Binder changes against a Lentisphaerae hydrolase

The target is a hydrolase from Lentisphaerae bacterium ADurb.Bin242.

Target sequence, possibly one domain: MIIAVDFDNTIARTTFPEIHDEIAGAVAALSRFQNAGHTVILWTCREGKCLDEAILWLAGRGFTPDCVNCNSEKQIAEWGTDPRKIGADVYIDDRNALCEINWKRIEEFVNRKAVVSNE

Starting minibinder: GLSVRVRSIIAFVRGQIGRSPRIRRMALELVERYAEELSPEILAIARRALRNPDPDQARREYDAGIARVIAAQ

Structure prediction before any mutation:
């Protein structure tokens, strides 16, 4: 699957542009998604040096997204176009309508969805 | 030793080796934005690794180059 994830108050607690603590279990869950063969897109309003700082913060914690603020190359090839919206099977963002960020529950959801999609 | 920023760049570059040409080009752009914070030696090692399409060779050379820089600290 393709998983789009926001950074601020989704992966890390932040007071923009300042990055504070990791939200419990975020980096480990994202790493397990990649190891399971999912594509992880970092989809954030951060730009320029603020975006670089988020990318480097993740790298220092052992995680590198597959794409940053762009559609996956596979998805672009399948669609024949690169729309402005980031296309994903799952969107993880603290501003989602029914959102409470809990990475254990998010991972359980992704794993269930991956099984159904492979059936 | 190496600053937190430089160590994070080293880790970032390591994670980009073997990815698609588009991803490696984006990684090179980030490295260039931080070029003045990197020693000429680290910068050269990062550029070489990100331009090398052979992931196994790129990883070996990168790891060896970074190890030499750390040992010289």
């Amino acid at each position: 699957m393709i998983i789009a994830v926001d950074f601020d108050n989704t992966i890390a607690r932040t007071t923009f542009p300042e990055i504070h603590d990791e939200i419990a279990g975020a980096v480990a869950a994202l790493s397990r998604f990649q190891n399971a063969g999912h594509t992880v897109i970092l989809w954030t309003c951060r730009e320029g040096k603020c975006l670089d700082e988020a990318i480097l913060w993740l790298a220092g914690r052992g995680f590198t997204p597959d794409c940053v603020n762009c559609n996956s190359e596979k998805q672009i090839a399948e669609w024949g176009t690169d729309p402005r919206k980031i296309g994903a099977d799952v969107y993880i963002d603290d501003r989602n309508a029914l959102c409470e960020i809990n990475w254990k529950r998010i991972e359980e959801f992704v794993n269930r969805k991956a099984v159904v999609s492979n059936e | 030793g190496l600053s937190v920023r430089v160590r994070s760049i080293i880790a970032f570059v390591r994670g980009q080796i073997g990815r698609s040409p588009r991803i490696r080009r984006m990684a090179l752009e980030l490295v260039e934005r931080y070029a003045e914070e990197l020693s000429p030696e680290i910068l050269a090692i990062a550029r070489r690794a990100l331009r090398n399409p052979d992931p196994d060779q790129a990883r070996r050379e990168y790891d060896a180059g970074i190890a030499r820089v750390i040992a010289a600290q």

All structures and effects on binding described here are computed predictions, not laboratory measurements.

Candidate 1 is S8Y+R33M. In the starting binder, S8 lies against target L56 and R33 forms a salt bridge with target D52. Predicted affinity decreases sharply, and the start remains the working design. No reliable bound arrangement emerges, so crowding by tyrosine and loss of the charge pair are only possible explanations.

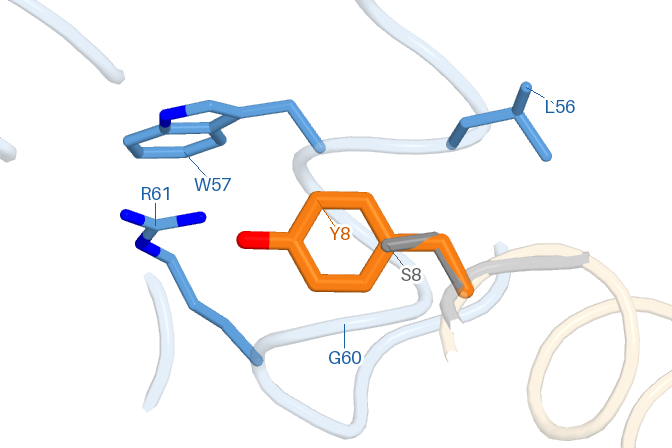
S8Y near target L56 and G60, with the old side chain gray, the new one orange and target residues blue. Only one of the repeated predictions is pictured each time, with dashes for its possible hydrogen bonds; some don't hold up in repeat predictions, and the text doesn't count them.

Candidate 2 is R19F+R22Y. Binder loop residue R19 pairs with target D66, while R22 on helix 2 meets target C70, E73 and the N71 backbone. Predicted affinity again decreases greatly. The binder cannot be placed with confidence, perhaps because aromatic rings are poor partners for this acidic patch.

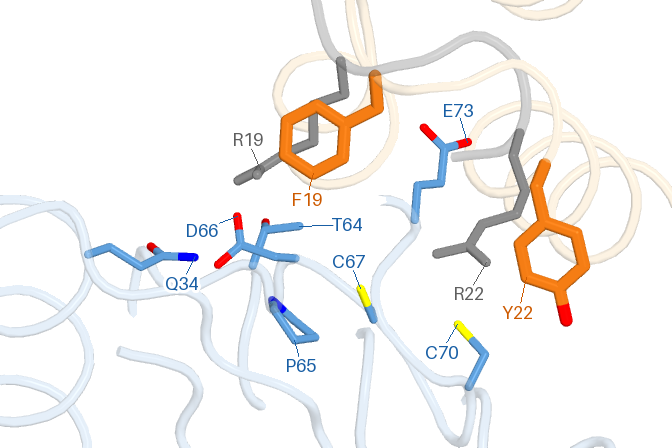
R19F+R22Y near target D66, C70 and E73.

Candidate 3, R19K+I23M, changes the same partner of target D66 along with I23, a helix 2 residue that only grazes target D66 and C67. Predicted affinity increases, and this becomes the working design. K19 keeps a positive charge beside target D66, and M23 lies along target D66, C67 and V68. Methionine's longer, flexible chain plausibly reaches surface that isoleucine misses, though neither change is tested alone.

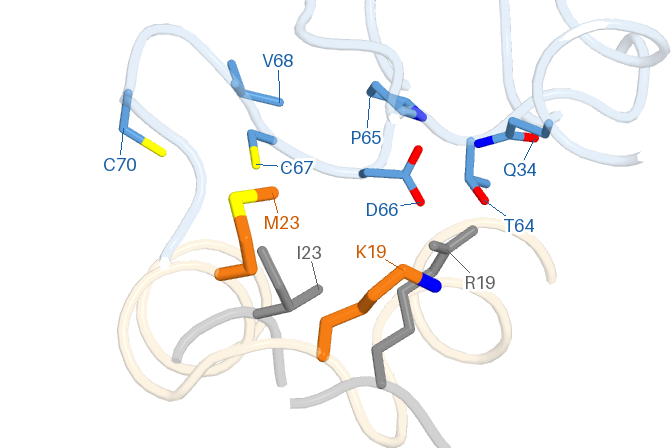
R19K+I23M beside target D66, C67 and V68.

Candidate 4 is Q16M+Y62W. Q16 on helix 1 brushes target T64 and P65; Y62 on helix 4 makes no lasting target contact. The pair increases predicted affinity and is carried forward. M16 settles against target T64 and P65, and the backbone of binder G15 gains a hydrogen bond to that threonine. Closer packing may help, but W62, still without steady contact, could contribute indirectly.

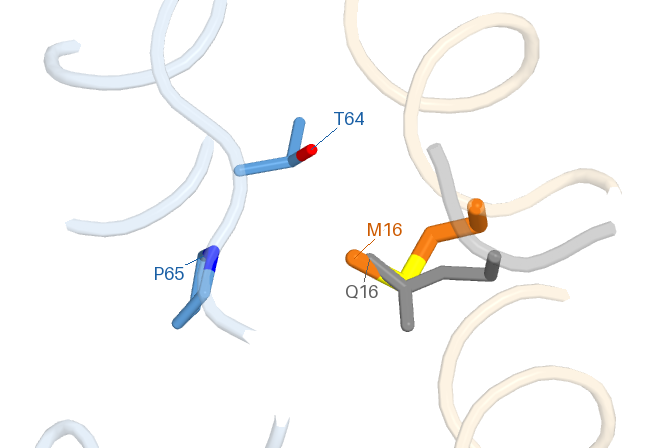
Q16M beside target T64 and P65.

Candidate 5 is G15T+K19E+R22H. In the working design, G15 hydrogen-bonds to target T64, K19 pairs with target D66, and R22 touches target C70 and now pairs with D82. A large decrease in predicted affinity follows. T15 only skims target T64 and E19 leaves the interface, although H22 reaches target C67, C70 and the V68 backbone. Reversing the charge beside an aspartate probably hurts, and threonine may displace helix 1, which loses contacts with target L56, A59 and P65.

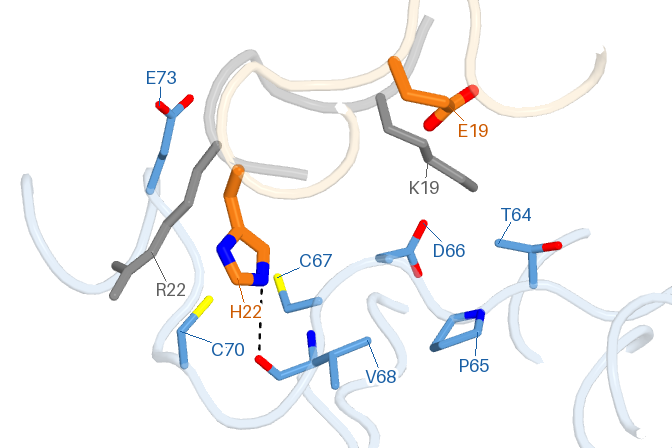
K19E+R22H near target D66, C67, V68 and C70.

Candidate 6 is R5Q+G15P+L30R. R5 on helix 1 grazes target L56, G15 bonds to target T64, and L30 on helix 2 rests on target D52 and L56. Predicted affinity decreases steeply, with no dependable complex to inspect. Proline could distort helix 1, and arginine puts a charge where leucine supplies nonpolar packing.

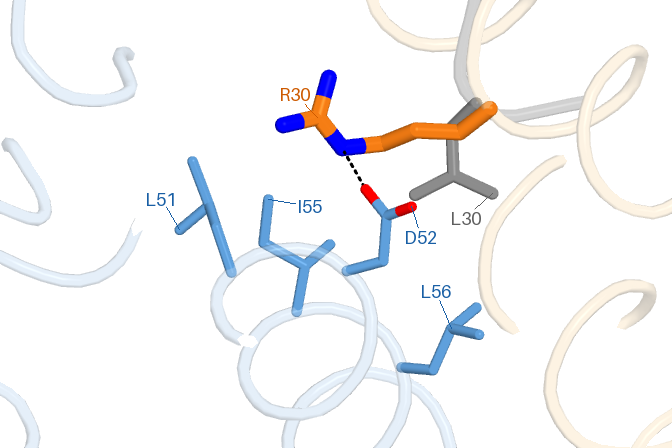
L30R near target D52, I55 and L56.

Candidate 7, R22K+M26I, changes helix 2, where R22 meets target C70 and D82 and M26 covers target I55 and V68. Predicted affinity decreases. K22 still touches target C70 but lacks the salt bridge, and I26 scarcely reaches target V68. The shorter, branched isoleucine may leave this hydrophobic patch underfilled.

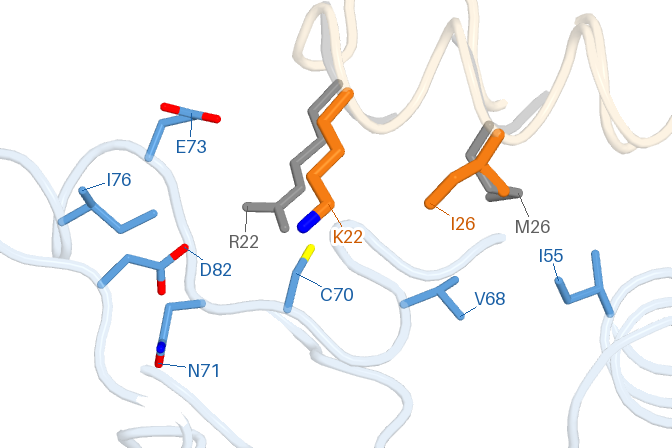
R22K+M26I near target I55, V68, C70 and D82.

Candidate 8 is M16A+R22E, replacing the methionine against target T64 and P65 and the arginine against target C70 and D82. Predicted affinity is essentially unchanged, and the working design stays. A16 and E22 make only faint contact, with target T64 and C70 respectively. The contacts do not explain this tolerance, which cautions against crediting M16 for candidate 4 or blaming position 22 for earlier decreases.

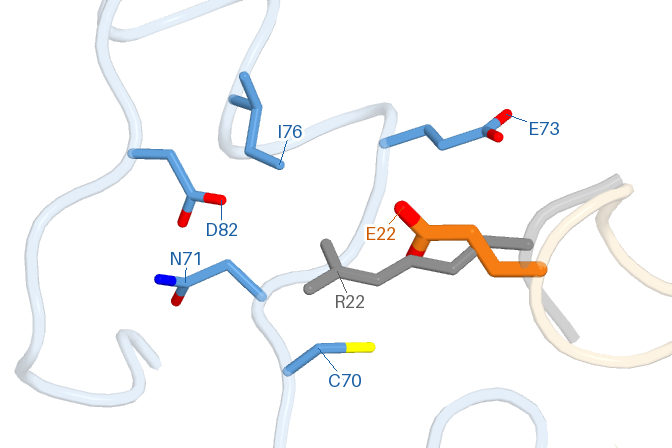
R22E near target C70, E73 and D82.

Candidate 9 is R5Q+G15Q+R33N. The old residues respectively brush target L56, bond to T64 and pair with D52. The result is a large decrease in predicted affinity. Q5 has no stable contact, Q15 hydrogen-bonds to the target A59 backbone, and N33 bonds to target K49 and D52. These bonds apparently fail to offset the lost salt bridge and looser helix 1 packing, the latter resembling candidate 5, which also replaces G15.

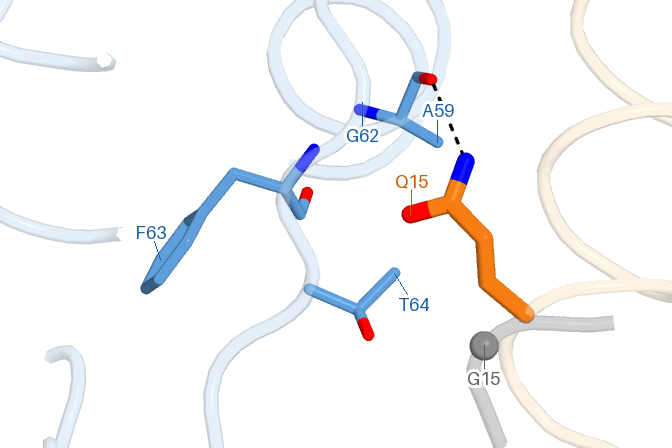
G15Q beside target A59 and T64.

Candidate 10, R5F+M23F, replaces the arginine grazing target L56 and the methionine along target D66, C67 and V68. Predicted affinity decreases markedly. F5 sits against target L56 and F23 adds target P65, but binder M16, K19 and M26 lose packing on target P65, D66 and I55 respectively. A rigid ring at position 23 may gain contact at its neighbours' expense.

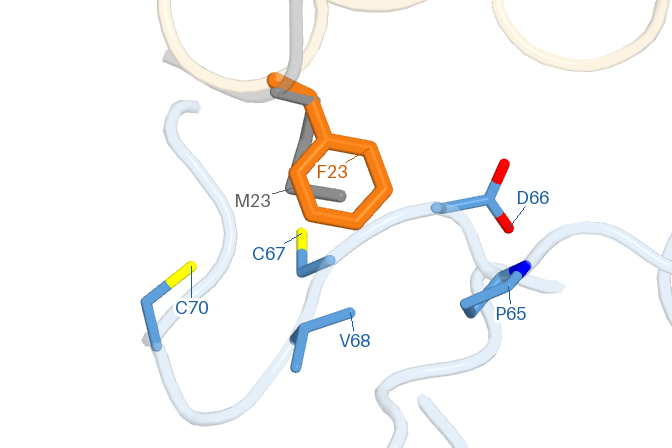
M23F beside target P65, D66, C67 and V68.

Candidate 11 is K19E+Y34N. K19 pairs with target D66, and Y34 on helix 2 lies over target D52 and L56. Here predicted affinity decreases. E19 puts a negative charge near target D66, while N34 hydrogen-bonds to target D52 without covering L56. Both repulsion and lost aromatic packing are plausible costs.

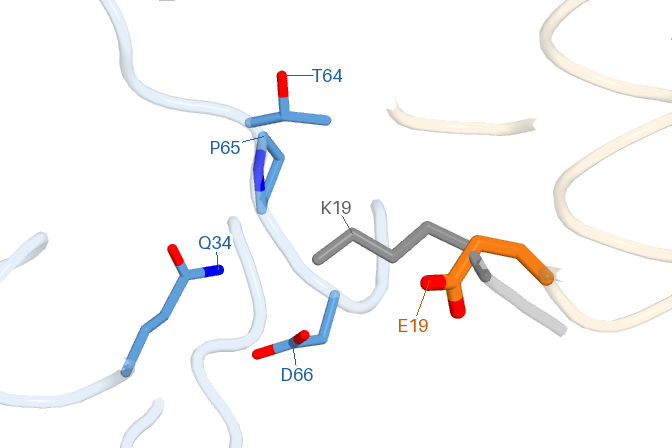
K19E near target D66.

Candidate 12 is S8A+G18H+R59L. S8 touches target L56, whereas loop residue G18 and helix 4 residue R59 have no persistent target contact. Predicted affinity increases, and all three changes enter the working design. A8 keeps the contact with target L56, and H18 and L59 gain none. The contacts offer no clear explanation, though alanine generally favors helices and suits a nonpolar neighbour.

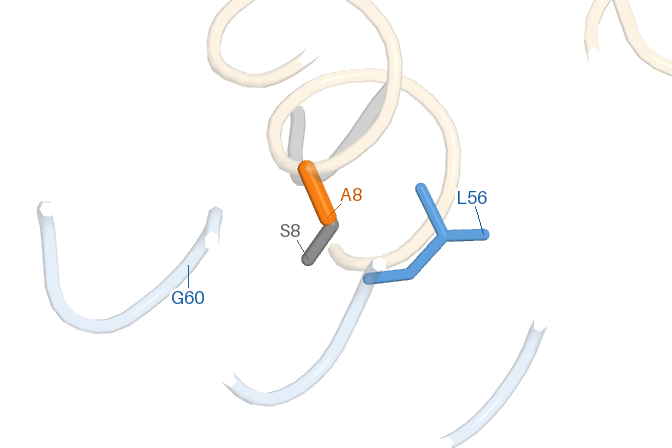
S8A near target L56 and G60.

Candidate 13, R5K+A11I, changes helix 1, where R5 skims target L56 and A11 rests on target A59. The combination decreases predicted affinity. K5 gains a salt bridge with target E53 and I11 still meets target A59, but binder F12 loses that alanine and M16 loses target P65. The bulkier isoleucine may hold the helix away from the surface.

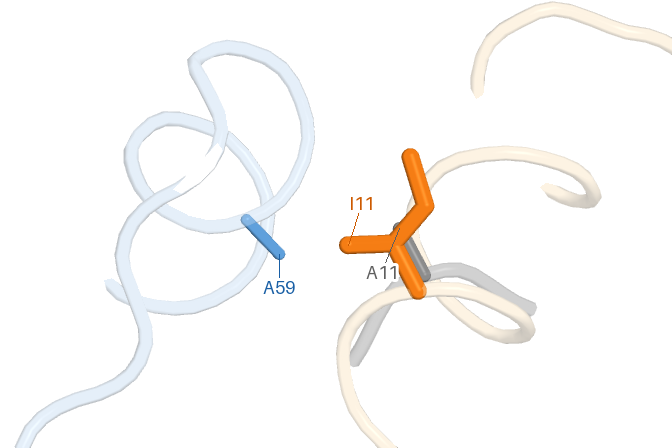
A11I beside target A59.

Candidate 14 is M23W+L30K+Y34R. M23 lines target D66, C67 and V68, while L30 and Y34 share target D52 and L56. Predicted affinity decreases heavily, and the binder's placement is uncertain. Tryptophan may be too large, and two charged side chains probably cover target L56 poorly despite the acid nearby.

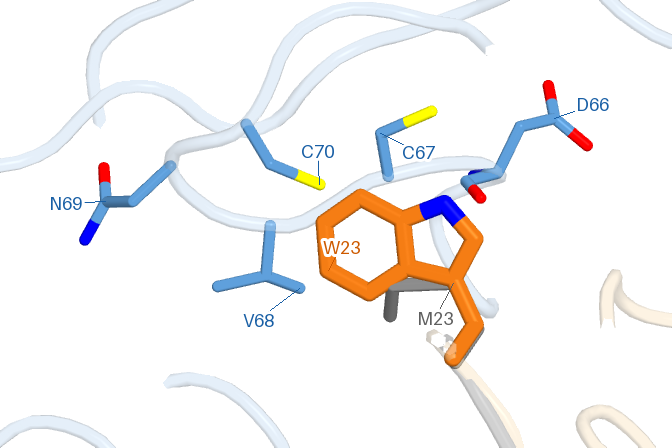
M23W laid onto the working design's pose, near target D66, C67 and V68.

Candidate 15 is M16Y+L30W. M16 contacts target T64 and P65, and L30 contacts target D52 and L56. There is a steep decrease in predicted affinity. Y16 and W30 hydrogen-bond to the target backbone at P65 and D52 respectively, yet binder I9 and F12 lose target L56 and A11 loses target A59. The large rings seem to disturb the seating of helix 1.

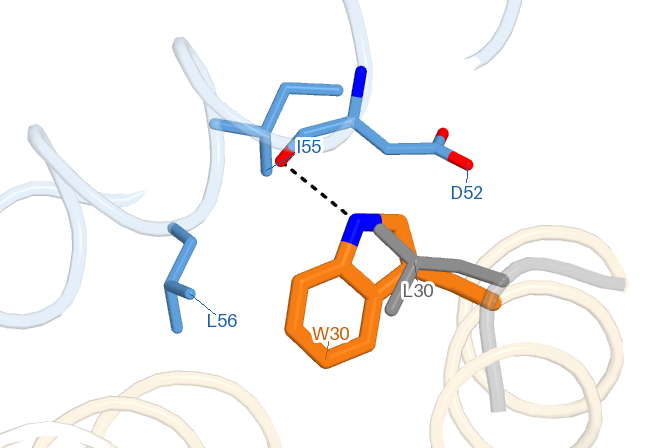
L30W beside target D52, I55 and L56.

Candidate 16, I9T+L30Y, changes two residues against target L56, with L30 also touching target D52. Predicted affinity decreases sharply. T9 hardly reaches target L56, Y30 keeps only target D52, and binder F12 also loses that leucine. Thinner hydrophobic packing around it is the likely cost.

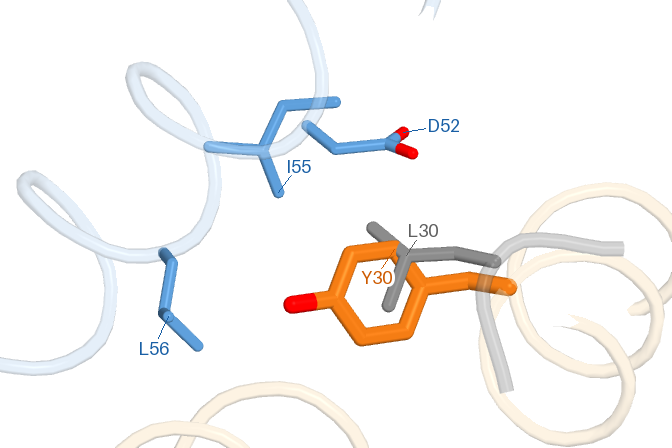
L30Y near target D52, I55 and L56.

The best design overall is candidate 12, carrying S8A+Q16M+G18H+R19K+I23M+R59L+Y62W. Its predicted affinity is far above that of the start, and its interface is modelled with confidence.

Final sequence: GLSVRVRAIIAFVRGMIHKSPRMRRMALELVERYAEELSPEILAIARRALRNPDPDQALREWDAGIARVIAAQ

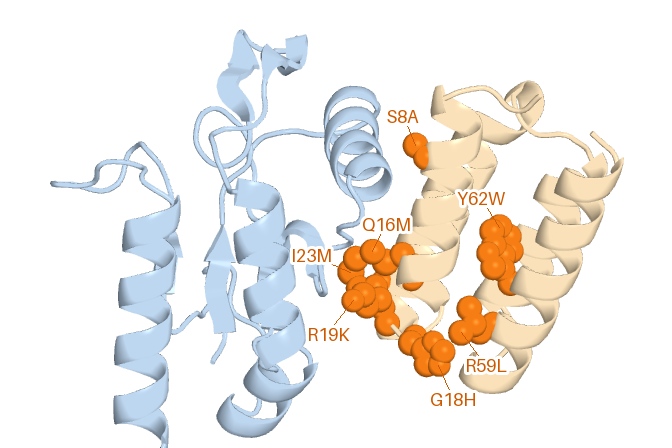
The final complex, with the target pale blue, the binder pale orange and side chains that differ from the start as orange spheres.

The predictions favor a snug, mostly nonpolar face over target I55, L56 and A59, supplied by binder A8, I9, A11 and F12 on helix 1 and M26, L30 and Y34 on helix 2. They favor small residues at binder positions 8 and 11, glycine at 15 and leucine at 30. Every candidate replacing G15, or making position 30 charged or aromatic, has much lower predicted affinity, although each carries other changes too.

Along target T64 to V68, the predictions favor flexible methionine at binder position 23 over an aromatic ring. M16 also packs here but, like R22, appears replaceable. Positive residues at binder positions 19 and 33 are preferred opposite target D66 and D52. The changes to avoid are an acid at position 19, reduced cover of target L56, and added bulk that gains a local contact while loosening the surrounding packing.